# Shaping a minibinder against an ArsR family regulator

The target is an ArsR family transcriptional regulator from Alphaproteobacteria, possibly a single domain of it.

Target sequence: MDIKQTTSAFAALSQTTRLEALRILIKSGADGMLAGDISDMMEVRQNTMSANLSVLLHAGLVRNEREGRSIRYYADFEGLRGVLAFLMEDCCGGSPEKCQPLINEIACAC

The site is largely helical, with hydrophobic side chains bordered by charged ones. The binder is an 86-residue, three-helix minibinder.

Starting design: SNLMFAAAMTILEIGVVYIPLFREKYAKEKKKGQPDPKEKKDAEIILRGLLNSIPKLEKIRDKSKSEEKRAEAQRILDLIKKHLLN

Predicted starting complex, target first:
Amino acid sequence: MDIKQTTSAFAALSQTTRLEALRILIKSGADGMLAGDISDMMEVRQNTMSANLSVLLHAGLVRNEREGRSIRYYADFEGLRGVLAFLMEDCCGGSPEKCQPLINEIACAC
Amino acid sequence: SNLMFAAAMTILEIGVVYIPLFREKYAKEKKKGQPDPKEKKDAEIILRGLLNSIPKLEKIRDKSKSEEKRAEAQRILDLIKKHLLN
């Protein structure tokens, strides 16, 4: 487990625009979605959306591929798997008081 | 906070989407004699966490003063039933 990657994921998920963008990409499945289409769907300016998608990208929660002048984004289930497993395994190793309030909302066994 | 609740529900939804994808991938890998034991362990942890979240989600569905939170908890419970318990 990479603690730096998990910390980055917590920060990335602590903002409503990024949460909704990630939900959209989860629902898009294998097709993904163009960055511009995500921006239009969420009614967020393209430069703002680009910044938020970059945060998700660097946190390992999404991936992208260039399509000409456009960029298509996908949920990155390899990265998401690692984060989910860390969050759900014994509430941060049995020390829920060391977790962000986010983890405490998820971990029923704690 | 409403942000923490939204993030928690998003994480649970991601897990609900992931488990069926893992099951399909793992079945194919097992037929080829190439299962990934690390991914299987992570998936088991995630599945256990999703199922263990059910009592808390039921409490939120039944007792939260926020109609939005009650509806969202019910939505996640429905997803768990549809995708994980069949």

All structures and outcomes here are model predictions, so experiments might show different effects on binding. Each design is made from, and compared with, the best so far, called the incumbent.

## 1. I45L and I46Y

What happens when the binder's Ile45, against target Ala85, Met88 and Glu89, becomes leucine, and Ile46, against target Arg81, Leu84, Ala85 and Met88, becomes tyrosine?

Result: The design ranks far lower. It has no reliable pose, so neither mutation can be singled out.

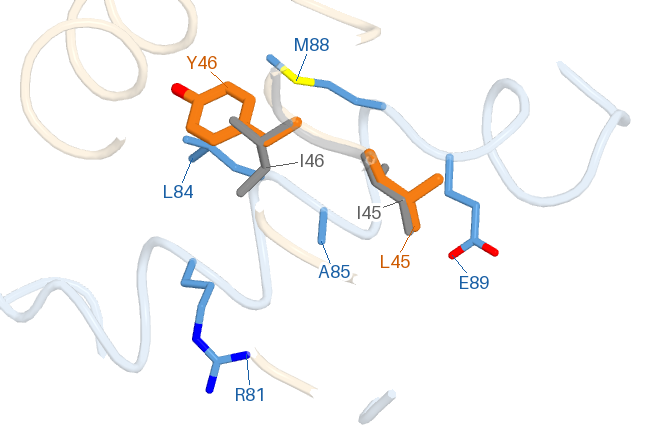
I45L and I46Y overlaid on the earlier pose near target Arg81, Ala85 and Met88, with old side chains gray, new ones orange and target residues blue. These views use one predicted model apiece and draw its polar contacts as dashes; the text goes by what most predictions agree on, which may be fewer bonds.

## 2. I46R

What if only binder Ile46 changes, putting arginine against that patch?

Result: The mutation is predicted to be very harmful, and placement is again uncertain. A positive charge probably suits neither the target's hydrophobic Leu84 and Met88 nor its positive Arg81.

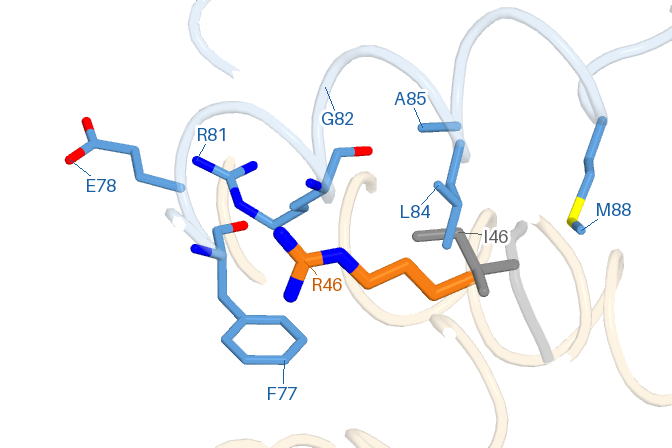
I46R overlaid on the earlier pose near target Arg81, Leu84 and Met88.

## 3. L3Y and I14G

In helix 1, binder Leu3 touches target Ser14 and Gln15, while Ile14 meets target Leu22, Ile26, Leu80 and Leu84. How do tyrosine and glycine fare in their places?

Result: The design ranks higher and becomes the incumbent. Tyr3 keeps the old contacts and hydrogen-bonds to target Thr16, while Gly14 only grazes the target. Binder Ala7 moves from target Leu19 to Phe10 and Leu13, so less bulk may let the helix settle differently. The credit cannot be divided.

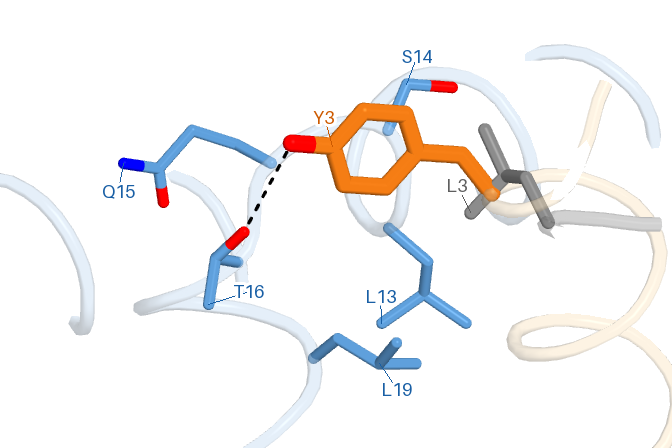
L3Y beside target Ser14, Gln15 and Thr16.

## 4. L12Y

Binder Leu12, in helix 1, rests on target Ile106. What does tyrosine do here?

Result: L12Y is predicted to be helpful and joins the incumbent. Tyr12 retains target Ile106, adds Leu84, Met88 and Ala107, and hydrogen-bonds to the Ala107 backbone. A ring spanning hydrophobic side chains, with a partner for its hydroxyl, likely explains the gain.

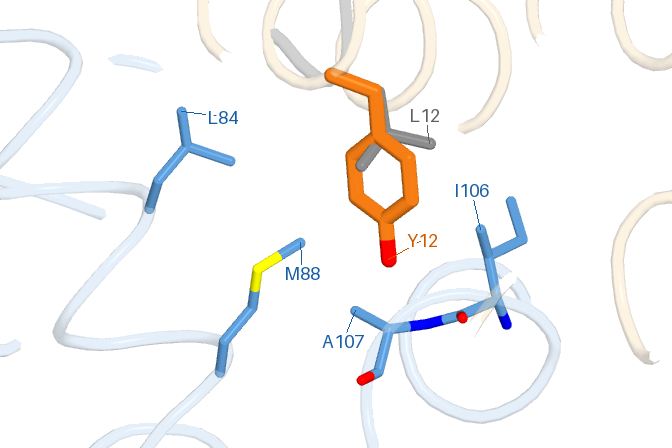
L12Y with target Leu84, Met88, Ile106 and Ala107.

## 5. E13L and L21F

Along helix 1, binder Glu13 touches target Ile26, and Leu21 touches target Phe77. What follows from leucine and phenylalanine at these positions?

Result: The pair ranks far lower, with no dependable pose to explain why. More hydrophobic bulk does not guarantee a fit.

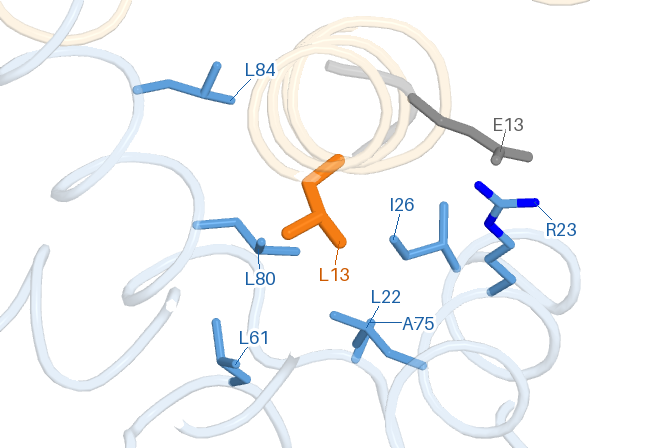
E13L overlaid on the earlier pose near target Leu22, Arg23 and Ile26.

## 6. E39M and L57M

In helix 2, binder Glu39 lies against target Arg81, while Leu57 has no consistent target contact. What if both become methionine?

Result: Together they are predicted to be very harmful. Met39 hardly reaches Arg81, and Met57 stays off the target. Losing a negative charge near the arginine may matter, though either mutation could contribute.

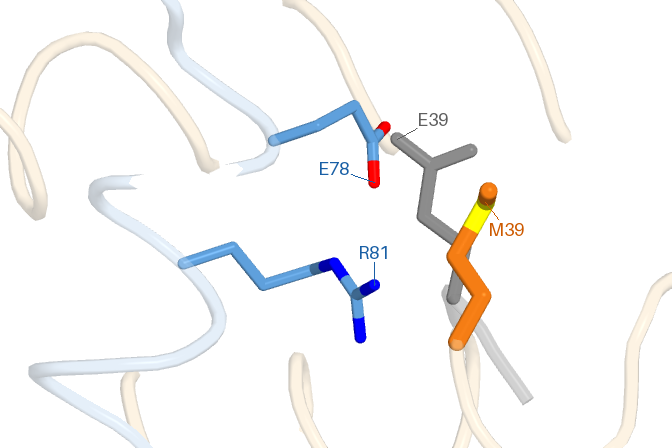
E39M near target Glu78 and Arg81.

## 7. T10I and E72Q

Binder Thr10, in helix 1, touches target Leu19 and Leu22 and hydrogen-bonds to Arg23, with which binder Glu72, in helix 3, forms a salt bridge. How do isoleucine and glutamine compare?

Result: This design ranks far lower. The pose shifts, Ile10 lands on target Leu80 and Leu84, and Gln72 makes no lasting contact. Removing both polar links to Arg23 plausibly loosens an anchor.

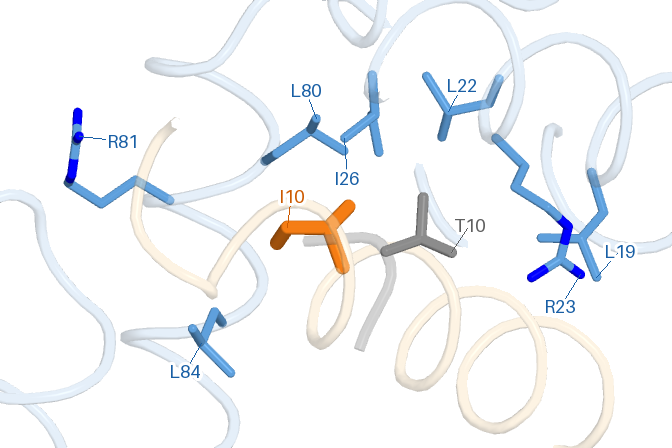
T10I among target Leu19, Arg23, Leu80 and Leu84.

## 8. E39W

What does tryptophan alone do in place of binder Glu39, beside target Arg81?

Result: The mutation is predicted to be very harmful. Trp39 still touches Arg81, but binder Val17 loses target Phe77, and binder Tyr18 loses Arg81. Like methionine, tryptophan is uncharged, which suggests that an acid matters here; its bulk may also displace neighbors.

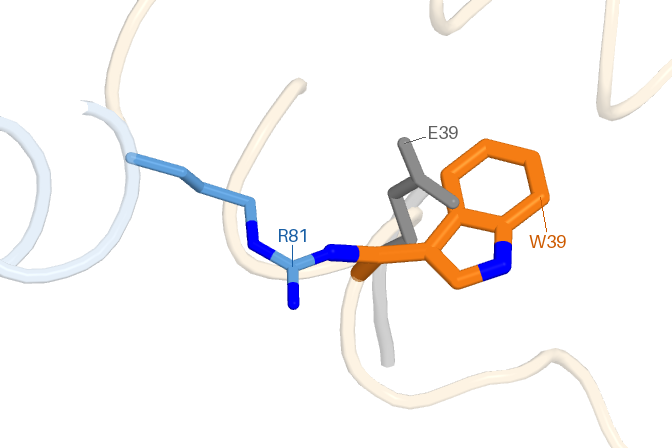
E39W beside target Arg81.

## 9. A7S and L21F

Binder Ala7 sits against target Phe10 and Leu13, and Leu21 against target Phe77. What happens with serine at the first position and phenylalanine at the second?

Result: The combination ranks far lower. Ser7 keeps its neighbors and hydrogen-bonds to the target's Leu13 backbone, but Phe21 loses steady contact. Both designs containing L21F fare badly, making it a suspect, though it is never tested alone.

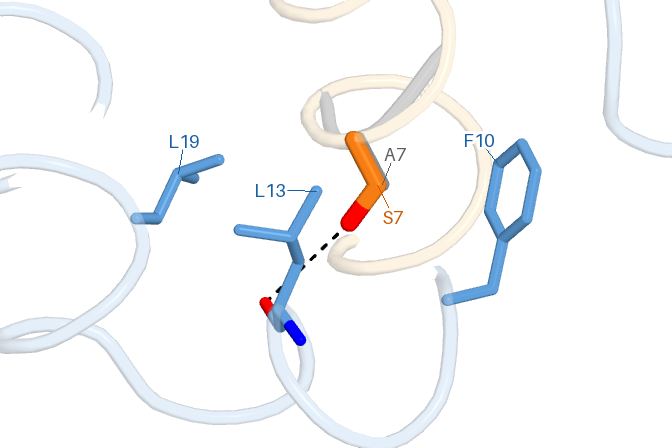
A7S near target Phe10, Leu13 and Leu19.

## 10. K56R

Binder Lys56, in helix 2, leans on target Ile106. Does arginine change anything?

Result: The mutation is predicted to be harmless, ranking about level, and is not kept. Arg56 touches target Ala107 instead. Both side chains are long and positive, so they probably serve similarly.

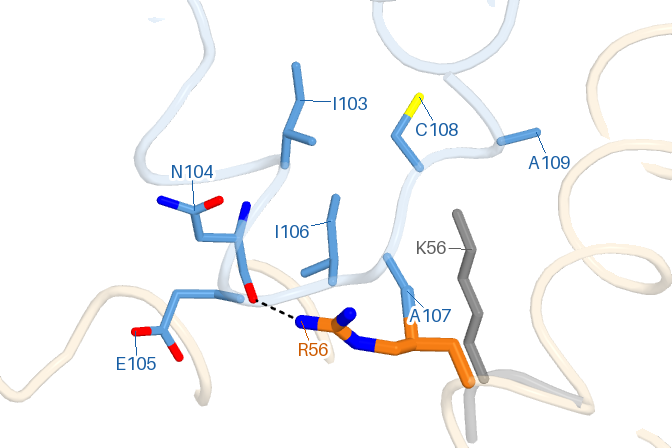
K56R near target Ile106 and Ala107.

## 11. I11Y

In helix 1, binder Ile11 nestles among target Phe10, Leu13, Val83 and Leu84. How does tyrosine fare there?

Result: It ranks far lower. Tyr11 keeps target Leu13 and Leu84 but trades the others for Leu87 and Leu102, and binder Met4 and Ala7 also lose target Phe10. The larger, polar-tipped ring seems to disturb a snug hydrophobic fit.

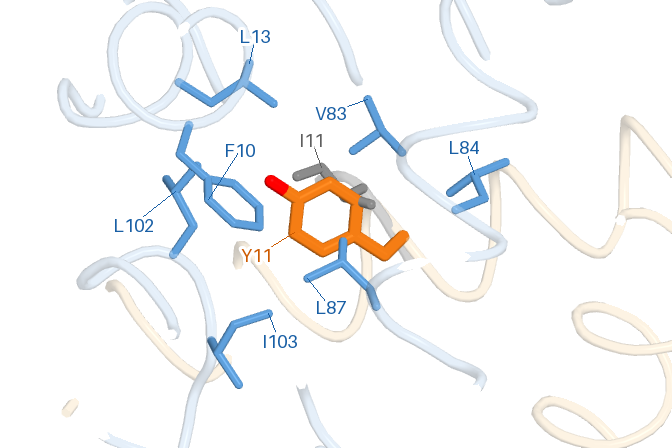
I11Y among target Phe10, Leu13, Leu84 and Leu102.

## 12. Y3F and A7G

Binder Tyr3 touches target Ser14 and Gln15 and hydrogen-bonds to Thr16, while Ala7 meets target Phe10 and Leu13. What if they become phenylalanine and glycine?

Result: The pair is predicted to be harmless, with no clear gain, and the incumbent stays. Phe3 lies against target Ser14, Gln15 and Thr16 without the hydrogen bond, and Gly7 makes only glancing contact. The ring may therefore matter more than its hydroxyl.

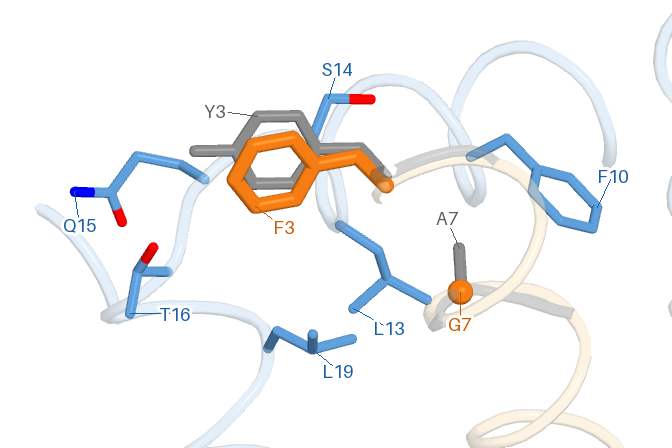
Y3F and A7G near target Phe10, Leu13, Gln15 and Thr16.

## 13. I46M and K56N

Binder Ile46 now touches target Arg81, Leu84 and Ala85, and Lys56 touches target Ile106. What do methionine and asparagine bring, respectively?

Result: The design ranks lower. Asn56 hydrogen-bonds to the target's Glu105 backbone, but Met46 loses Ala85, and binder Asp42 and Ile45 lose target Ala85 and Met88, respectively. Looser helix 2 packing may be responsible, though the mutations cannot be separated.

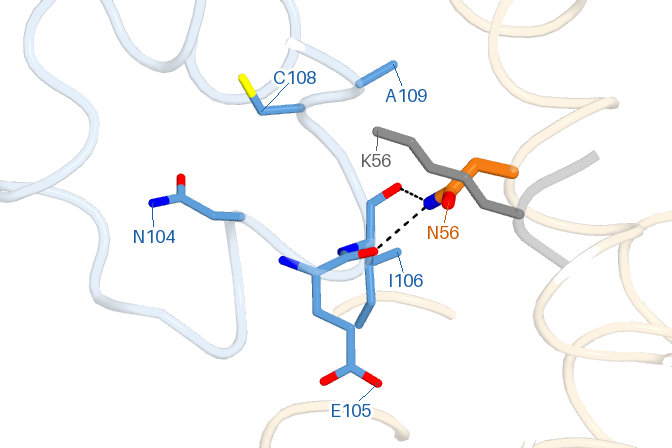
K56N near target Asn104, Glu105 and Ile106.

## 14. K32A and G49K

Binder Lys32, in helix 1, makes no regular target contact, while Gly49, in helix 2, brushes target Met88. What if they become alanine and lysine?

Result: The pair is predicted to be very harmful. Ala32 remains off the target, Lys49 presses on Met88, and binder Ile46 loses target Ala85. The lysine may prop helix 2 away, though K32A could also contribute.

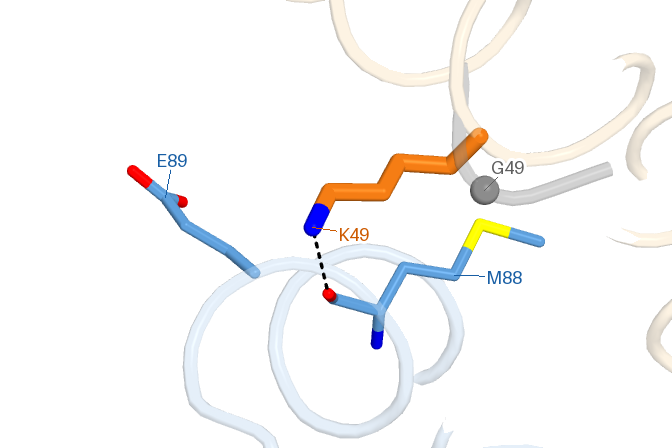
G49K beside target Met88 and Glu89.

## 15. F5P

Binder Phe5, early in helix 1, rests on target Ile106. What is proline's effect?

Result: The design ranks far lower, although binder Glu13 gains a salt bridge to target Arg23. Pro5 touches target Gln100 instead of Ile106. Proline removes the aromatic surface and lacks a backbone NH, so it may weaken both packing and helix.

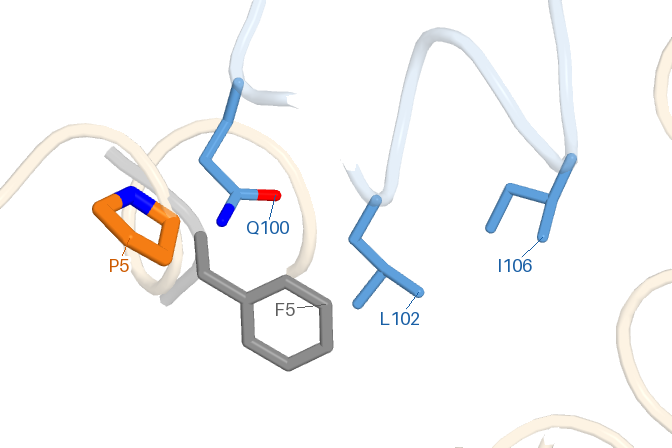
F5P near target Gln100, Leu102 and Ile106.

## 16. I46F

How does phenylalanine compare with binder Ile46 against target Arg81, Leu84 and Ala85?

Result: I46F is predicted to be harmful. Phe46 adds target Met88, but binder Tyr12 loses that contact, and binder Glu39 and Asp42 no longer lie snugly against target Arg81. Every replacement tried here is bulkier or longer than isoleucine, suggesting limited room.

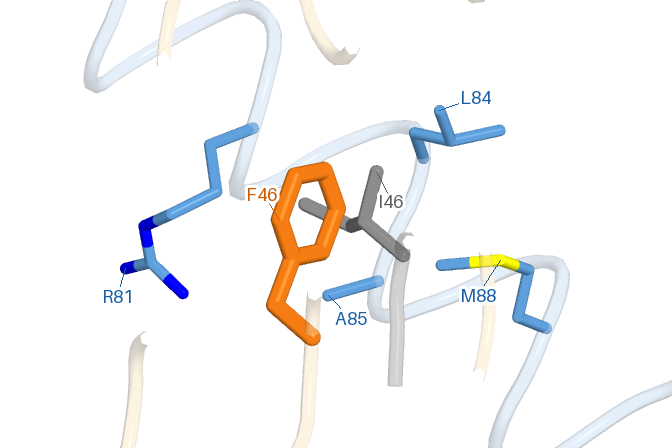
I46F with target Arg81, Leu84, Ala85 and Met88.

## What this target wants

The overall best is design 4, carrying L3Y, I14G and L12Y. It ranks far higher than the start, and its predicted interface is confident.

Final design: SNYMFAAAMTIYEGGVVYIPLFREKYAKEKKKGQPDPKEKKDAEIILRGLLNSIPKLEKIRDKSKSEEKRAEAQRILDLIKKHLLN

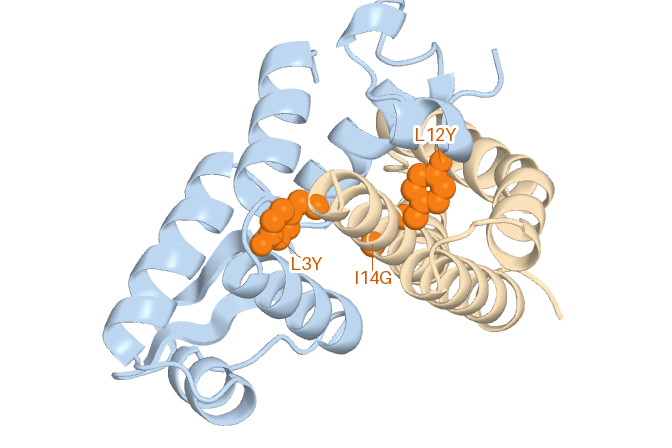
The final complex, with the target pale blue, the binder pale orange and side chains differing from the start as orange spheres.

In binder helix 1, the predictions favor an aromatic ring at position 3 near target Thr16, Phe5 on target Ile106, Ile11 against target Phe10 and Leu13, and Tyr12 spanning target Leu84, Met88 and Ala107. Small residues suit binder positions 7 and 14, though Gly14 is tested only alongside Tyr3.

In helix 2, they favor compact, hydrophobic Ile46 against target Leu84 and Ala85, and probably little bulk at binder position 49; position 56 accepts lysine or arginine. The target's arginines appear to want polar or acidic partners: binder Thr10 and Glu72 for Arg23, and Glu39 and Asp42 for Arg81.

The predictions argue against removing those partners, enlarging binder positions 11 or 46, placing proline at 5 and, less certainly, placing phenylalanine at 21. A new contact seems worth little if it unseats its neighbors.